# Mutational analysis of a minibinder against a Flavobacteriales beta-lactamase-related protein

The binder covered an exposed strand, a neighboring hydrophobic helix and nearby loops on a beta-lactamase-related domain-containing protein from a Flavobacteriales bacterium. All structures, and all reported gains, losses and neutral effects, were computational estimates rather than measurements.

Target sequence: MERSPTGRKMVSHSGGWAGFITYFLRGIEEDKCLVLLSNNSTEYMRGLVKGMTALLYDRPATLPPLFIREVMGKEIATEGVEPAIANYRKYKAERPKEFVFAEDQLNPLGYFLIEADRVDDAVAVLRLNAEEYPGSSNVYDSYGDALLASGDSAQALLNFRMALAMDTTLLATHKKIDALEAVAAPMKE

Starting 64-residue binder: PPEIIEDRYLVFLFDGKKNRLRRVEITQKRLGPLMLIKTSVRLYEDDKLVKELEGDRPNFNDLN

The binder's first strand paired with the target backbone from Asp31 to Asn39, while binder Val11, Leu13, Val24 and Phe60 met the target helix around Met52. Each variant was built on and compared with the incumbent, the best design so far, and its mutations were retained only if it improved on that design.

Variant 1. L34V shortened a third-strand binder leucine that rested against target Pro108 and Phe112. Our model suggested that recognition was unaffected. Valine kept both contacts and added target Leu109, so a smaller hydrophobic group apparently sufficed.

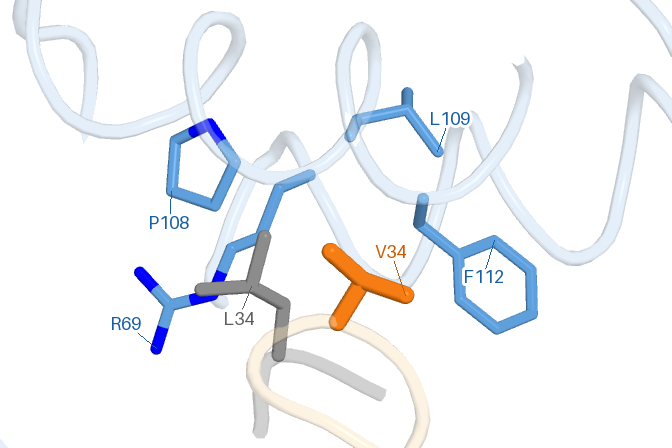
L34V beside target Arg69, Pro108, Leu109 and Phe112, with the old side chain gray, the new one orange and target residues blue. In every panel, a dashed line is a polar contact in that particular model; the discussion ignores those that don't recur across predictions.

Variant 2. R8D, Y9F and R57N were combined. Binder Arg8 had made backbone hydrogen bonds with target Asn39, Tyr9 had touched target Ser38 and Leu48, and Arg57 had reached target Leu63, Leu66 and Glu98. Predicted affinity was maintained. Asp8 preserved the pairing, Phe9 added target Tyr44 and Met45, and Asn57 exchanged a hydrogen bond to the target Glu98 backbone for one to Pro64. Charge reversal at position 8 was probably tolerated because its bonds came from the backbone.

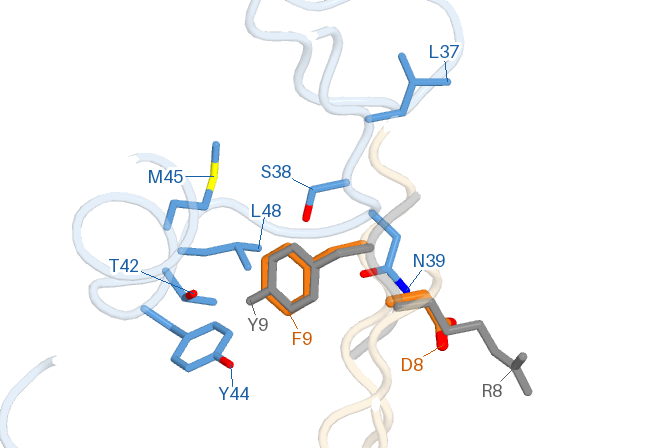
Y9F and R8D near target Ser38, Asn39, Tyr44, Met45 and Leu48.

Variant 3. Y9F was joined by L34D, at the target's Pro108/Phe112 patch, and N64R, replacing a terminal residue hydrogen-bonded to the target Arg59 backbone. The binder was expected to bind just as tightly. Asp34 left the patch for a salt bridge with target Arg69, Arg64 bonded to the target Asp58 backbone, and Phe9 again broadened its contacts. These gains may have offset the lost packing.

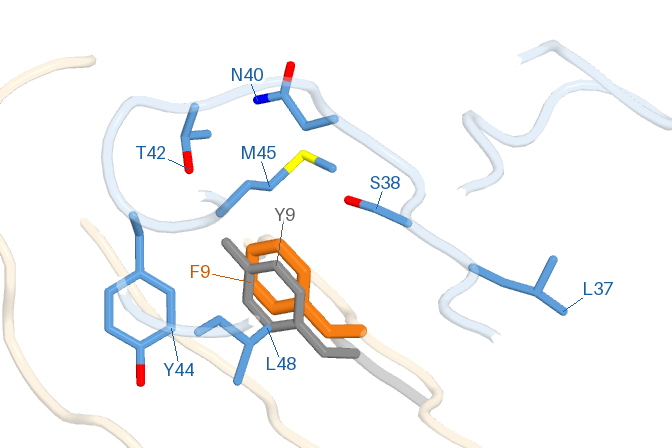
Y9F near target Ser38, Tyr44, Met45 and Leu48.

Variant 4. K17R altered a binder loop residue lying against target Glu30 and Asp31. The model indicated no effect on recognition. Arginine stayed beside Glu30 and hydrogen-bonded to the target Glu29 backbone; either positive side chain seemed to suit this acidic stretch.

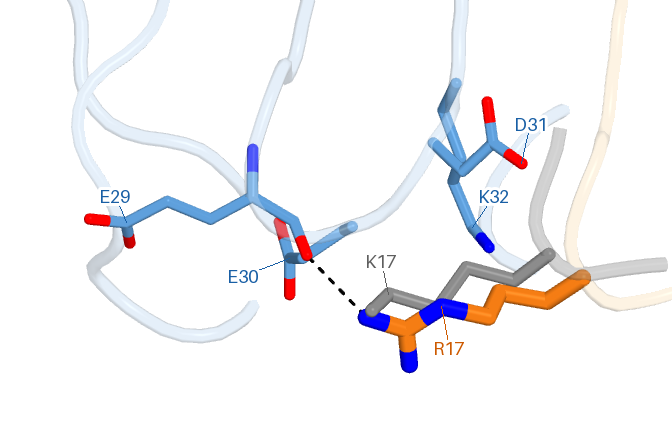
K17R beside target Glu29, Glu30, Asp31 and Lys32.

Variant 5. L10I and M35P accompanied N64R. Binder Leu10 had paired with and leaned on target Leu37, Met35 had touched target Gly73 and Phe112, and Asn64 had bonded to target Arg59. Computed affinity held steady. Ile10 kept only the backbone pairing, Pro35 moved to target Glu70, and Arg64 lay along target Arg59 and Pro60. The surrendered contacts appeared dispensable in this combination.

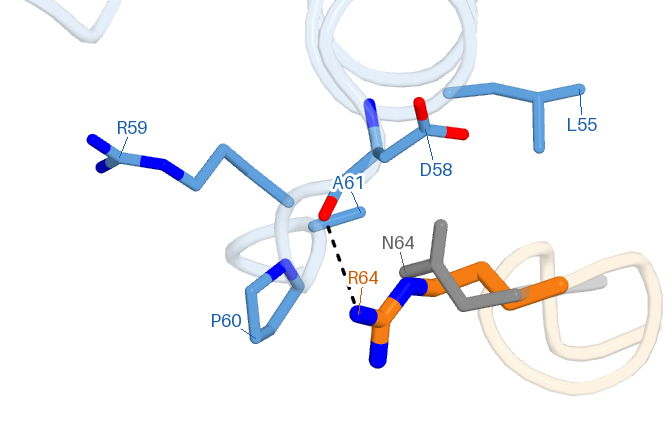
N64R near target Asp58, Arg59 and Pro60.

Variant 6. Y9L removed the binder ring that touched target Ser38 and Leu48. Binding was predicted to be equally tight. Leucine contacted target Leu36, Ser38 and Met45, suggesting that hydrophobic bulk could stand in for an aromatic ring.

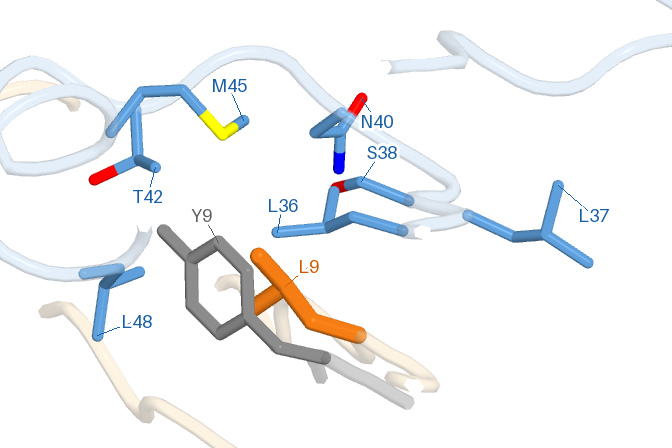
Y9L among target Leu36, Ser38, Met45 and Leu48.

Variant 7. F12M changed a binder residue whose backbone paired with target Val35. Modelled recognition was unchanged. Methionine retained the pairing, which presumably did not require the ring.

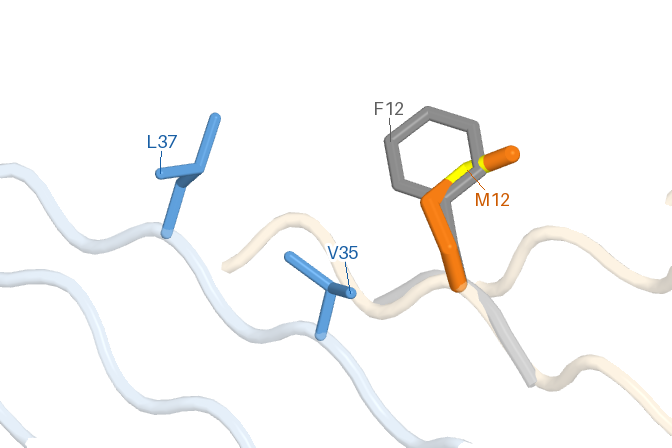
F12M beside target Val35 and Leu37.

Variant 8. L36I moved the branch point of a third-strand binder side chain that rested on target Glu70. Predicted affinity improved, and this variant became the incumbent. Isoleucine contacted target Tyr44 instead, and the backbones of binder Pro33 and Leu34 gained hydrogen bonds to target Arg69, although the salt bridge from binder Arg30 to target Glu70 was lost. An aromatic neighbor plausibly suited a hydrophobic group better than a carboxylate did, and beta-branching may have steadied the strand.

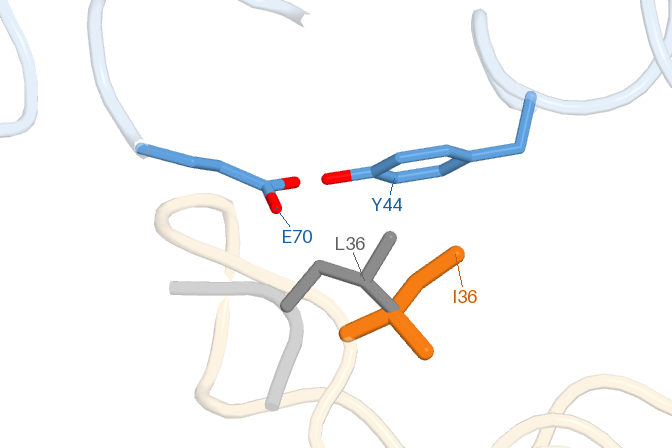
L36I with target Tyr44 and Glu70.

Variant 9. R8K, L10I and L34V were added to the L36I incumbent, changing binder residues that met target Asn39, Leu37 and the Leu109/Phe112 patch, respectively. The variant was expected to bind about as tightly. All three kept their backbone hydrogen bonds and Val34 stayed on the patch, which probably explained the tolerance.

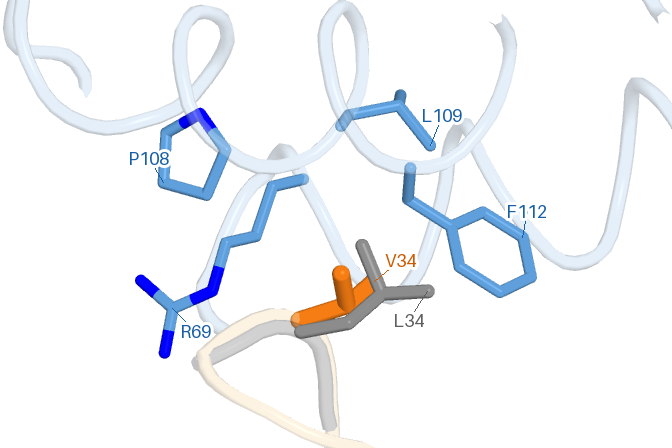
L34V near target Arg69, Pro108, Leu109 and Phe112.

Variant 10. F12Y added a hydroxyl to the binder residue paired with target Val35. Our model suggested no change in recognition. The pairing persisted and the hydroxyl found no target partner, again consistent with a mainly backbone role.

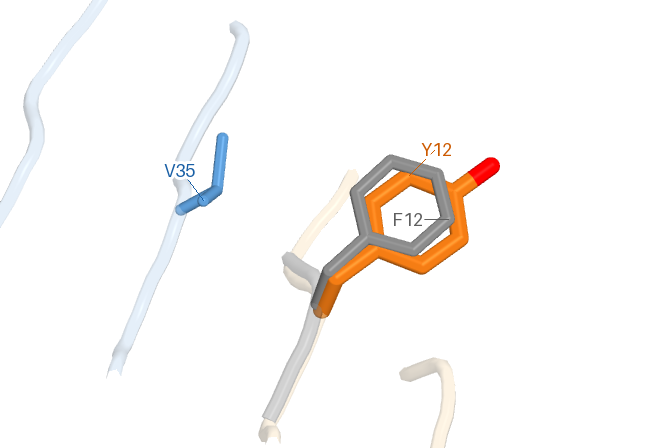
F12Y beside target Val35.

Variant 11. F12L, L13V and R20Q were introduced together. Binder Phe12 had paired with target Val35, Leu13 had nestled among target Leu34, Met52, Leu55 and Leu56, and Arg20 had formed a salt bridge with target Asp58. Predicted affinity worsened sharply. Leu12 kept its pairing, but Val13 no longer reached Leu34 or Met52, and Gln20 had no persistent partner. Given the earlier tolerance at position 12, an underfilled hydrophobic site and the missing salt bridge were the likelier causes, though neither was isolated.

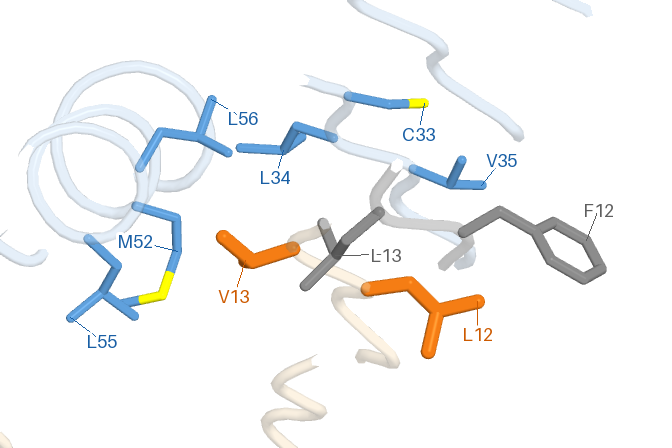
L13V and F12L near target Leu34, Val35, Met52, Leu55 and Leu56.

Variant 12. L34E, D56T and F60M were combined. Binder Leu34 had contacted target Arg69, Leu109 and Phe112, Asp56 had grazed target Lys74, and Phe60 had covered target Leu48, Gly51 and Met52. The binder was expected to bind less tightly. Glu34 ended up beside the like-charged target Glu70, Thr56 made no lasting contact, and Met60 left the helix for target Ala61, Thr62 and Leu63. Lost hydrophobic coverage may have contributed, but variant 3 had tolerated an acid at position 34, and no single mutation could be blamed.

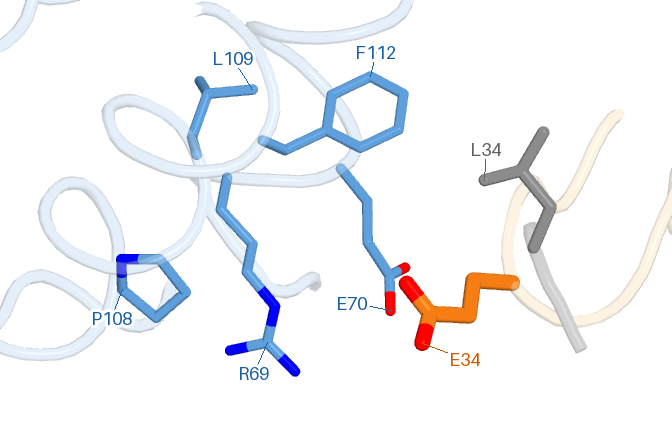
L34E near target Arg69, Glu70, Leu109 and Phe112.

Variant 13. P2S, L10I and Q28I were combined. Binder Pro2 had rested on target Phe112, Leu10 had met target Leu37, and Gln28 had brushed target Tyr44 and Leu48. The model suggested that these mutations hindered recognition. Ser2 made only slight contact with Phe112, Ile10 kept its pairing, and Ile28 settled against Tyr44, while binder Ile26 lost target Met52. Because L10I had appeared in neutral variants, P2S or Q28I seemed more likely responsible.

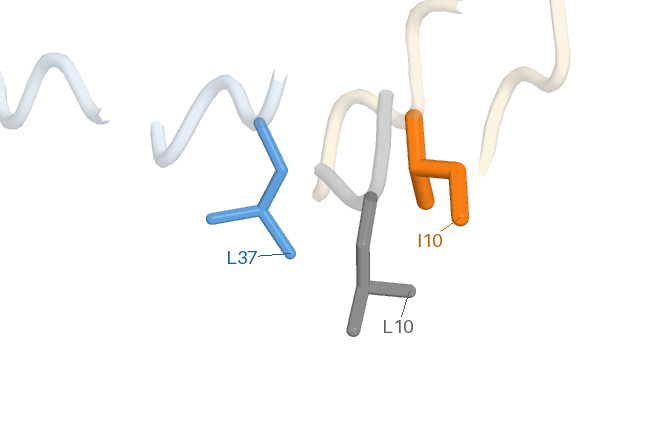
L10I beside target Leu37.

Variant 14. R8K was tested alone, at the binder position paired with target Asn39. Computed affinity was maintained. Lysine made the same backbone bonds, as expected if the side chain mattered little.

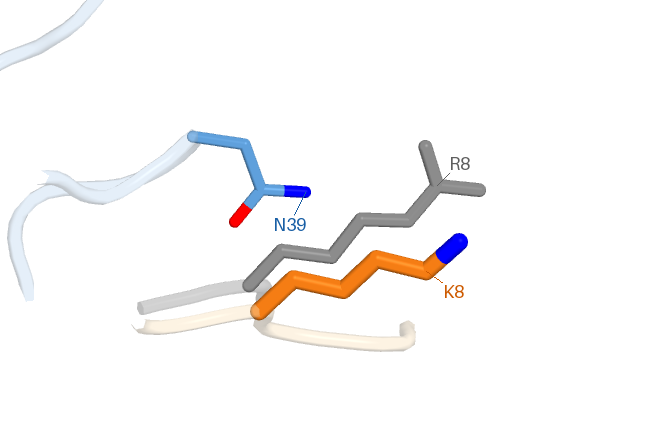
R8K beside target Asn39.

Variant 15. R8K was combined with Q28R and P33D. Binder Arg8 had paired with target Asn39, Gln28 had skimmed target Tyr44 and Leu48, and Pro33 had touched target Pro108 and bonded through its backbone to target Arg69. Binding was predicted to be tighter, and this variant became the incumbent. Arg28 lay against target Tyr44 and Phe67 and formed a salt bridge with target Glu70. Asp33 kept the backbone bond and moved against Arg69, while Lys8 preserved its pairing. Since R8K alone was neutral, the gain probably arose from Q28R, P33D or both, each bringing a complementary charge.

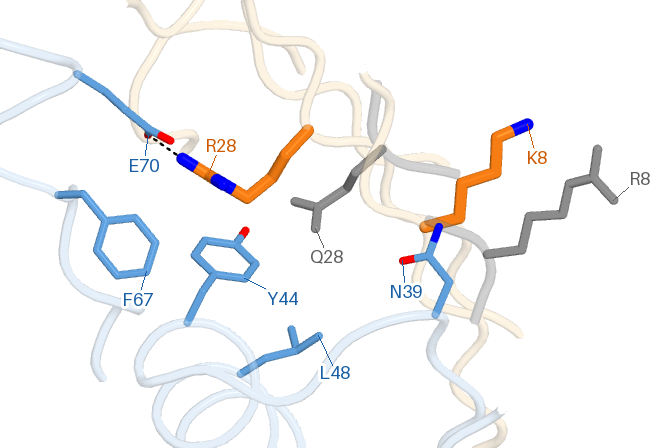
R8K and Q28R with target Asn39, Tyr44, Leu48, Phe67 and Glu70.

The best design overall was variant 15, carrying R8K, Q28R, P33D and L36I. It was predicted to bind far better than the starting design, with a confidently modelled interface.

Final binder: PPEIIEDKYLVFLFDGKKNRLRRVEITRKRLGDLMIIKTSVRLYEDDKLVKELEGDRPNFNDLN

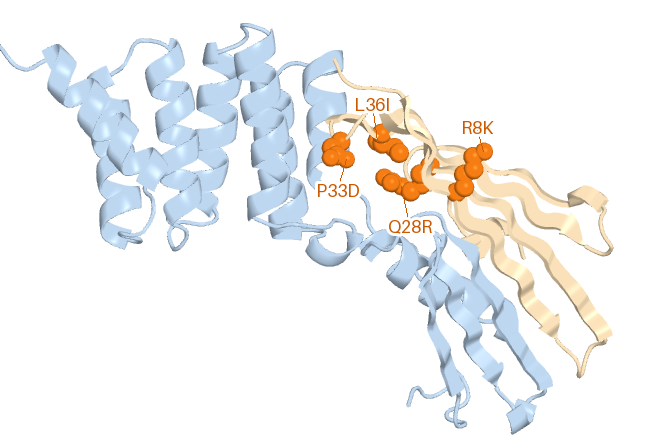
The final complex, with the target pale blue, the binder pale orange and side chains that differ from the start as orange spheres.

The predictions favored a binder that paired with the target strand through the backbones of positions 8, 10, 12, 14 and 16; side-chain identity was flexible at 8, 10 and 12. The modelled hydrophobic core comprised binder Val11, Leu13, Val24 and Phe60 around target Met52, with an aromatic residue or leucine at 9. Near target Tyr44, Arg69 and Glu70, the predictions favored isoleucine at 36 and, in combination, arginine at 28 and aspartate at 33. They also supported keeping a positive residue at 20 opposite target Asp58 and proline at 2 against target Phe112. The combinations to avoid were those that shortened Leu13 while neutralizing Arg20, replaced Phe60 alongside L34E and D56T, or joined P2S with Q28I; the individual contributions remained unresolved.